# Shaping a nanobody against a YCII-related protein

Target, a bacterial YCII-related domain-containing protein: MRIICLLLLGTFLATPGFAQGNSVAGQEEPLPLPTEWETYYVMLIRPGPVVEWQNEALQELMNDHIQYQLRLQADGRAIAAGGVAPDSTAAAPLVGFTLLRASSLEEAKLWAEADPAVAAGRFSAEVRTWYVPAGRLSRRD

Starting nanobody and first reference, numbered sequentially: QVQLVESGGGLVQAGGSLRLSCAASGSTFSINIIGWYRQAPGKQRELVAAIKRGDRLYYADSVKGRFTLSRDNAKNTVYLQMNSLKPEDTAVYYCNVEGYGRYWGQGTQVTVSS

Backbone model:
Amino acid sequence: MRIICLLLLGTFLATPGFAQGNSVAGQEEPLPLPTEWETYYVMLIRPGPVVEWQNEALQELMNDHIQYQLRLQADGRAIAAGGVAPDSTAAAPLVGFTLLRASSLEEAKLWAEADPAVAAGRFSAEVRTWYVPAGRLSRRD
Amino acid sequence: QVQLVESGGGLVQAGGSLRLSCAASGSTFSINIIGWYRQAPGKQRELVAAIKRGDRLYYADSVKGRFTLSRDNAKNTVYLQMNSLKPEDTAVYYCNVEGYGRYWGQGTQVTVSS
Repeated sequence: MRIICLLLLGTFLATPGFAQGNSVAGQEEPLPLPTEWETYYVMLIRPGPVVEWQNEALQELMNDHIQYQLRLQADGRAIAAGGVAPDSTAAAPLVGFTLLRASSLEEAKLWAEADPAVAAGRFSAEVRTWYVPAGRLSRRD
Repeated sequence: QVQLVESGGGLVQAGGSLRLSCAASGSTFSINIIGWYRQAPGKQRELVAAIKRGDRLYYADSVKGRFTLSRDNAKNTVYLQMNSLKPEDTAVYYCNVEGYGRYWGQGTQVTVSS
């Protein structure tokens, strides 16, 4: 199924800085426009509603969270996962980011909700759809 | 460790019904999500239905209104009631759990003849 997300490119098919015809003097050759798109899902991880933790319980939960994120990568469901340095001035800073290769938004949300740290409320997860030109992220597939 | 055993598949005519069961055993406290996937020949495995945290239910649009999830906590068993079956529902159905580990059942074949 081909997904065309014209809104993400801001493509009204006419960009002000791009020559509309082929009259350019050839100063710099424009890069080819994408012809195919891939759909990925971003899991955005922030602090969750449960803020009171025993030290040992929190350490175990964080280990379980890390193992879950590693398993997503090992079985090909995630391309990458990592911590994000929090913006100390933000009320709910982003603290993690996982790039998911799911078949649907709902599948990606299911995987996000299954993370032990999300299920326990230590983190909250937001999942958003991300459209990317084909071939940019999948080096072996 | 969690073991999953599906049952209830078979051959049924279009318009008929089947009930799939997924019996879970082992460390069932480690389960955060229970889902049903299906895979038709030549197609990718797809999520069909799931019981999420807080017993919230998800159904794919293609099965909504025809399929119903339920669970029996005393038996650690999840059921997928499939009504008004169509030939397009023909697939191997897999029970899946996700949480502290990821586990799959062996699959049960559902064949809907026209």

Every structure and binding outcome here is a computed prediction, not a measurement.

## CDR2 and CDR3

Does Y58T+E98Y+R102D loosen the binder's hold? Binder Tyr58 touches target Glu106, while Glu98 and Arg102 form salt bridges with target Arg77 and Asp75, respectively. Yes, the predicted hold is far weaker. No reliable pose emerges; losing both charge pairs may contribute.

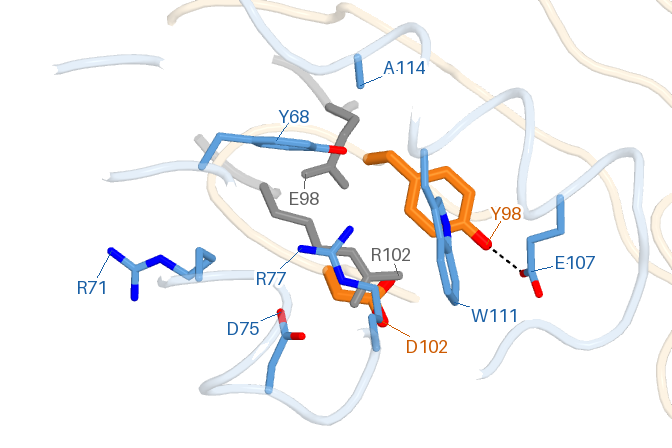
E98Y+R102D near target Asp75 and Arg77, with old side chains gray, new ones orange and target residues blue. Dashes in these pictures mark polar contacts in a single prediction; the text follows the consensus of the predictions, so the two can differ.

How does R53K alter recognition, given that binder Arg53 rests against target Ala119? Predicted recognition is about the same. Lysine keeps that contact and the positive charge, which probably makes it an adequate substitute. The reference stays.

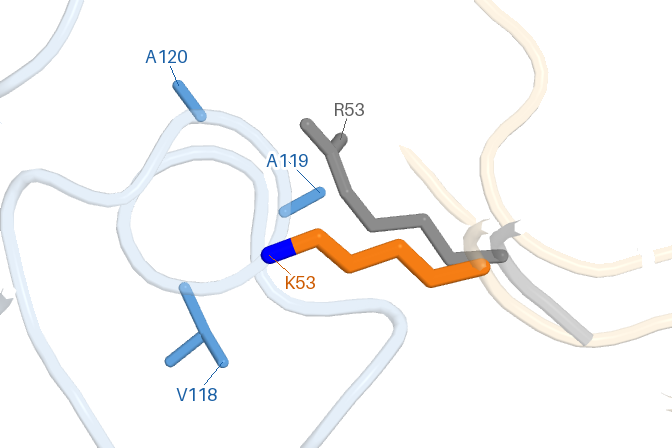
R53K beside target Ala119.

Does E98V+G99I+R102W affect binding at all? Binder Glu98 and Arg102 pair with target Arg77 and Asp75, and Gly99's backbone hydrogen-bonds to target Arg71. Yes, computed binding falls sharply. The binder finds no convincing placement, perhaps because three hydrophobic side chains suit this charged patch poorly.

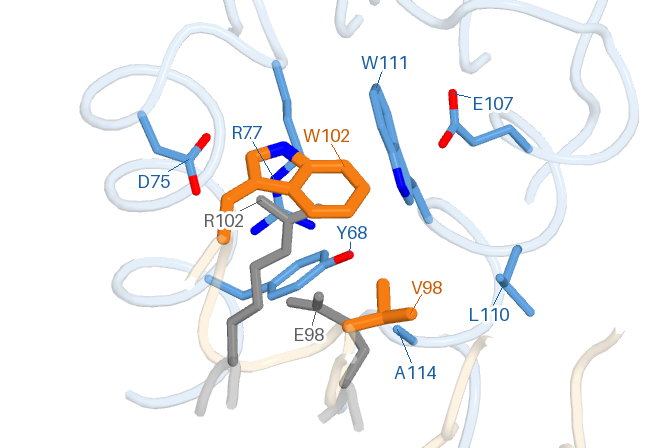
E98V+R102W near target Tyr68, Asp75 and Arg77.

Is R102Y likely to hurt the interaction? Binder Arg102 pairs with target Asp75 but also lies against the positive target Arg77. Yes, the predicted interaction suffers badly. Tyrosine touches target Arg71, Asp75 and Arg77 without a salt bridge, and binder Asn32 loses its contacts. The bridge apparently outweighs any repulsion between the arginines.

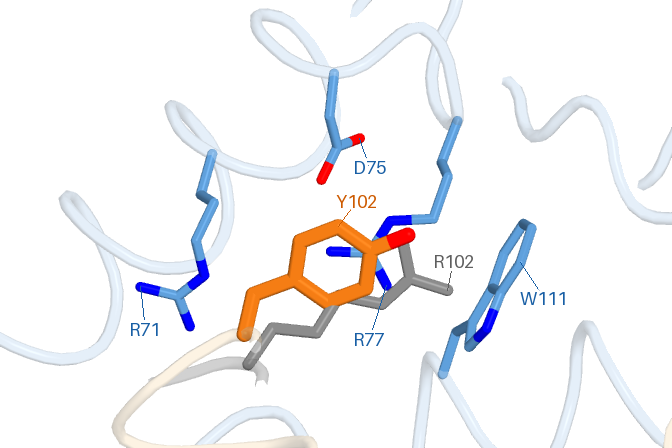
R102Y among target Arg71, Asp75 and Arg77.

## Across the three loops

Does N32T+R53E+G99L reduce the hold? Binder Asn32 hydrogen-bonds to the backbone of target Ala114, Arg53 touches target Ala119, and Gly99 bonds to target Arg71. Yes, the modelled hold is greatly reduced. There is no dependable pose, and no single swap can be blamed.

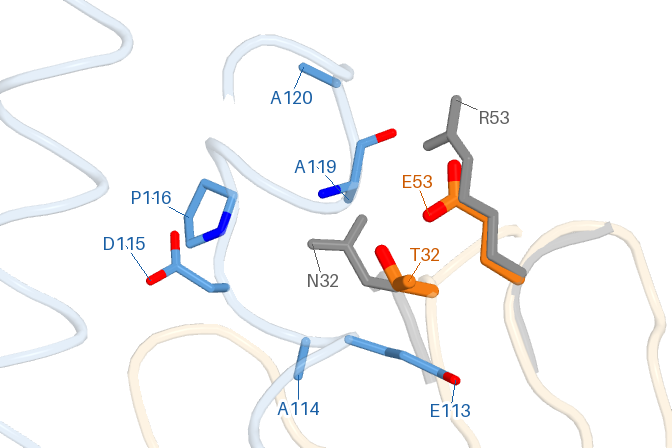
N32T+R53E near target Ala114 and Ala119.

How does R56D, which reverses the charge of a binder arginine paired with target Glu113, alter recognition? Predicted recognition hardly changes. Aspartate makes no lasting target contact, so this salt bridge seems dispensable here. The reference keeps Arg56.

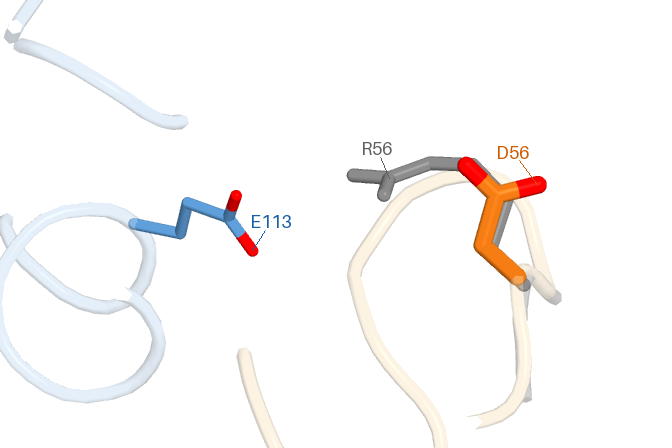
R56D near target Glu113.

Does K52R+G99I+Y100L do anything to binding? Binder Lys52 meets target Leu110 and Glu113, Tyr100 touches target Asp64 and Pro116, and the Gly99 and Tyr100 backbones bond to target Arg71. Yes, expected binding is much weaker. Without a trustworthy pose the cause is unclear, though Gly99 is again replaced.

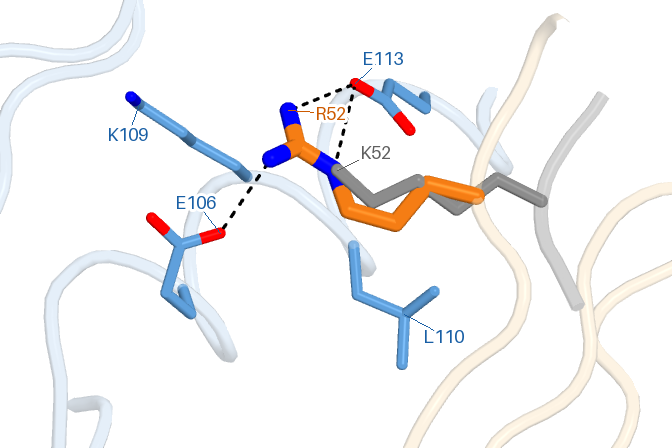
K52R near target Leu110 and Glu113.

Would N32Y+Y58L+Y100P harm the interaction? Binder Asn32 contacts target Ala114 and Ala119, Tyr58 target Glu106, and Tyr100 target Asp64, Arg71 and Pro116. Yes, the predicted interaction is weaker. Tyr32 now meets target Tyr68 and Pro116, Leu58 meets target Leu110, and Pro100 keeps only the backbone bond to target Arg71. Losing Asn32's hydrogen bond and Tyr100's packing may both matter.

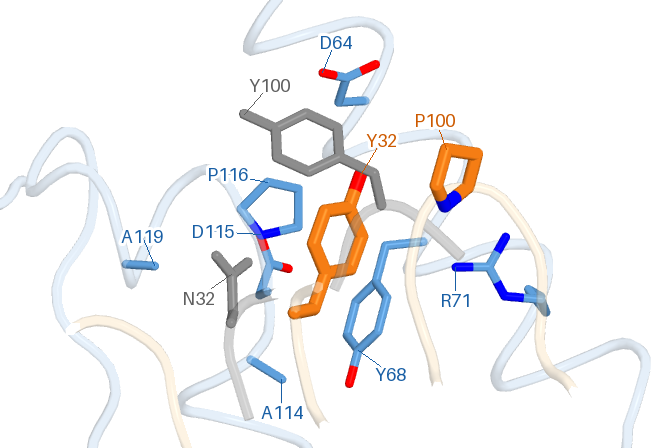
N32Y+Y100P near target Tyr68, Arg71 and Pro116.

Does F29S+Y58L+Y100P weaken the hold? Binder Phe29 has no stable target contact, while Tyr58 touches target Glu106 and Tyr100's ring touches target Asp64 and Pro116. Yes, the computed hold drops steeply. No reliable pose remains. Phe29 may support CDR1's fold, but this mutant does not isolate it.

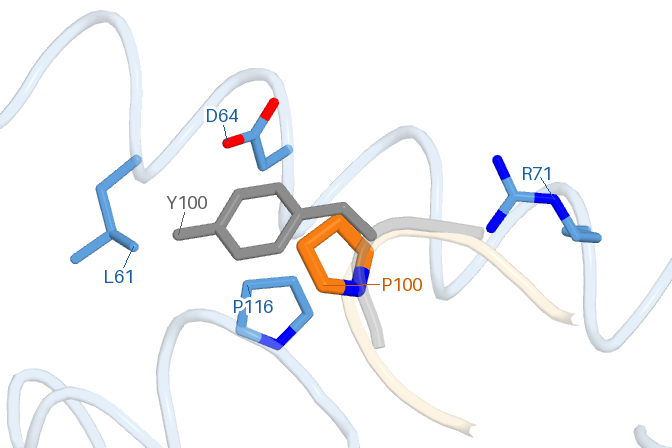
Y100P near target Asp64, Arg71 and Pro116.

How does G99A change recognition, where the binder's backbone bonds to target Arg71? Predicted recognition becomes far worse. One added methyl group leaves no credible pose, suggesting that this spot lacks room for a side chain or needs a backbone shape that favors glycine.

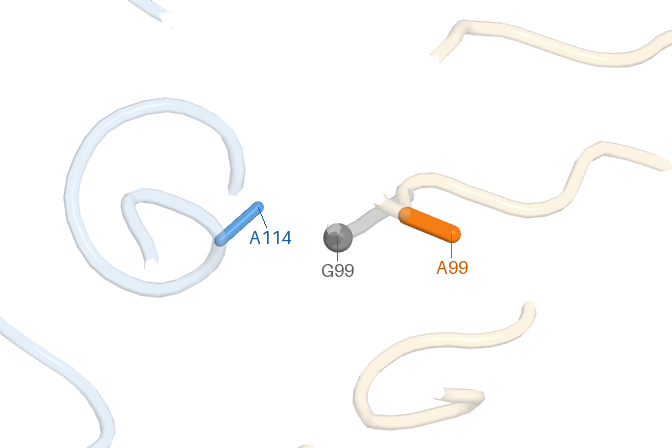
G99A beside target Ala114.

## Along the target helix around Leu110

Does K52T make any difference? Binder Lys52 lies against target Leu110 and forms a salt bridge with target Glu113. Yes, predicted binding strengthens, and this mutant becomes the reference. Threonine hydrogen-bonds to Glu113, and binder Ile33 and Leu47 gain contact with target Trp111, although Tyr37 lets go of target Glu107. The shorter side chain may let the helix settle differently.

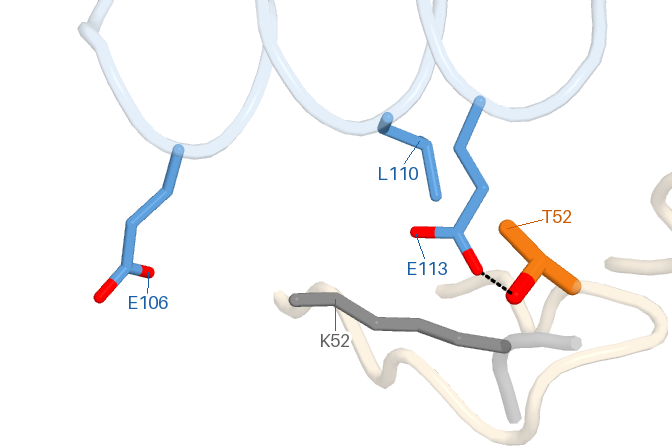
K52T beside target Leu110 and Glu113.

Is Y58H likely to hurt, with binder Tyr58 now against target Glu106, Glu107 and Leu110? No, it is predicted to help, and it joins K52T in the reference. Histidine hydrogen-bonds to target Glu106 and Glu113 and touches target Lys109 and Leu110. Binder Tyr37 gains bonds to target Glu107 and Trp111, while Thr52 loses its hydrogen bond. A smaller residue may fit this surface better.

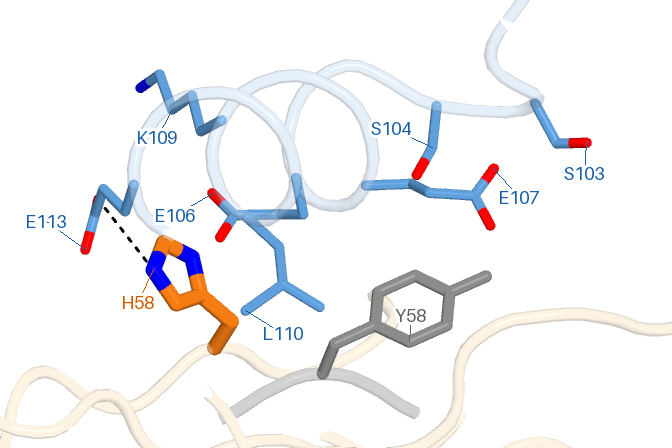
Y58H among target Glu106, Lys109, Leu110 and Glu113.

Does A50L+R56Q+Y59I loosen the hold? Binder Ala50 sits against target Leu110, Arg56 pairs with target Glu113, and Tyr59 grazes target Glu106. Yes, the modelled hold is far looser. No clear pose results. Leucine might crowd the helix, but the swaps' effects cannot be separated.

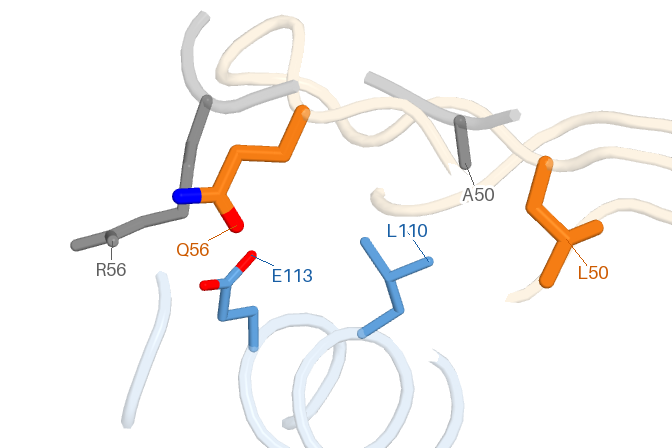
A50L+R56Q near target Leu110 and Glu113.

What does R56P+Y59L+G99S do to recognition? Binder Arg56 bridges to target Glu113, Tyr59 just brushes target Glu106, and Gly99 bonds to target Arg71. Computed recognition worsens greatly. The binder's placement is uncertain. Given G99A, losing glycine could suffice, though proline may also strain CDR2.

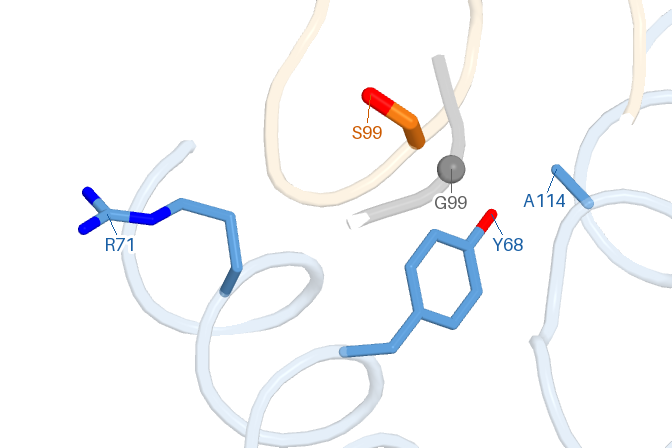
G99S near target Tyr68, Arg71 and Ala114.

## The helix face and CDR3

Does I33V, trimming a binder side chain that touches target Leu110 and Ala114, affect binding? Not really; it is predicted to be neutral, and the reference stays. Valine keeps both contacts, so isoleucine's extra carbon appears unnecessary.

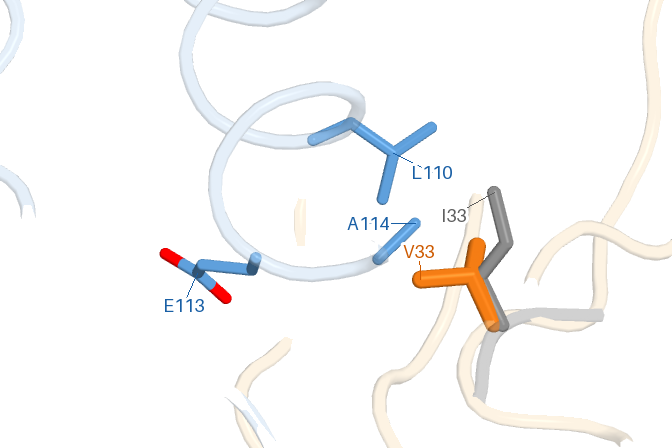
I33V beside target Leu110 and Ala114.

Would I33V+H58A+Y100R hurt the interaction? Binder Ile33 touches target Leu110 and Ala114, His58 bonds to target Glu106 and Glu113, and Tyr100 rests on target Asp64. No, the predicted interaction improves, and all three swaps enter the reference.

Arg100 forms a salt bridge with target Asp64 and retains the backbone bond to target Arg71. Val33 keeps its contacts, Ala58 touches only target Leu110, and binder Arg56 gains a bridge to target Glu106. The new charge pairs plausibly outweigh histidine's lost bonds, but no one swap can take the credit.

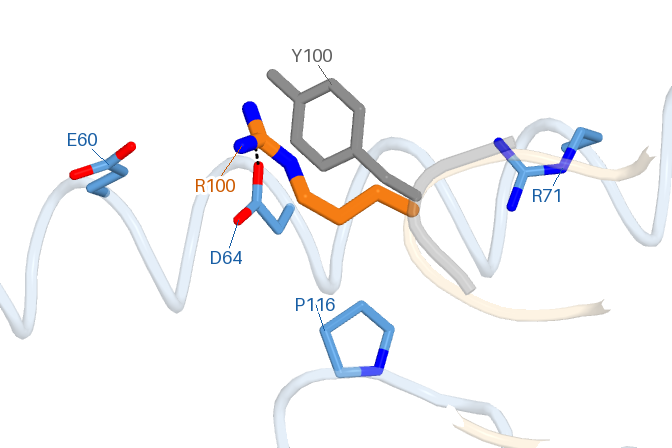
Y100R near target Asp64 and Arg71.

Does V33I+R56D+E98Y reduce the hold? Binder Val33 touches target Leu110 and Ala114, Arg56 pairs with target Glu106 and Glu113, and Glu98 with target Arg77. Yes, the expected hold is much reduced. No dependable pose is found. Earlier neutral swaps at 33 and 56 cast suspicion on E98Y, but Arg56 may matter more now that it has two partners.

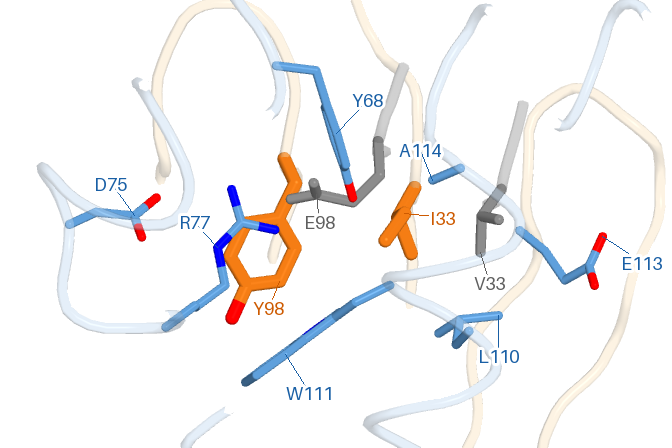
V33I+E98Y near target Arg77, Leu110 and Ala114.

How does G101D alter recognition, where binder Gly101 only skims target Arg71? Predicted recognition is essentially unchanged, and the swap is not kept. Aspartate forms a salt bridge with Arg71, but binder Gly99 loses its bond to that residue and Glu98 leaves target Ala114. Gain and losses may cancel.

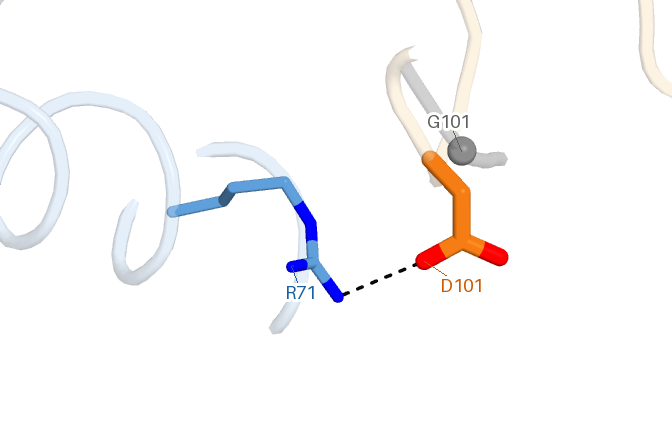
G101D beside target Arg71.

## The whole interface

The best design carries I33V+K52T+Y58A+Y100R and is predicted to bind far better than the start, with a confidently modelled interface.

Its sequence: QVQLVESGGGLVQAGGSLRLSCAASGSTFSINVIGWYRQAPGKQRELVAAITRGDRLAYADSVKGRFTLSRDNAKNTVYLQMNSLKPEDTAVYYCNVEGRGRYWGQGTQVTVSS

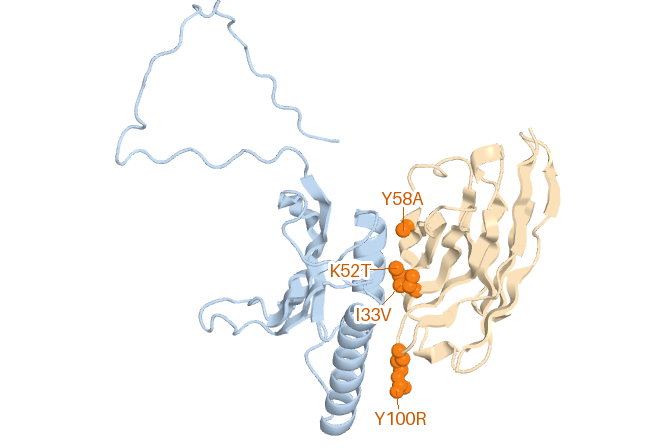
The final complex, with the target pale blue, the binder pale orange and side chains that differ from the start as orange spheres.

In the binder's CDR3, the predictions favor matched charges around a glycine: Glu98 facing target Arg77, Arg100 facing target Asp64, and Arg102 facing target Asp75, with the backbones of Gly99 and Arg100 bonded to target Arg71. Single swaps support Gly99 and Arg102; the case for Glu98 and Arg100 rests on combined mutants.

Against target Leu110, Glu113 and Ala114, they favor compact binder residues: valine or isoleucine at 33, threonine at 52 and, less certainly, alanine at 50 and 58. Around these, binder Asn32 bonds to the backbone of target Ala114, framework Tyr37 bonds to target Glu107 and Trp111, Leu47 lies against the helix, and Arg56 pairs with target Glu106 and Glu113.

The predictions argue against any side chain at binder position 99, against losing the charges at 102 and probably 98, and tentatively against bulk at 50. They also caution against judging by salt bridges alone, since one can be lost or gained with little change in computed binding.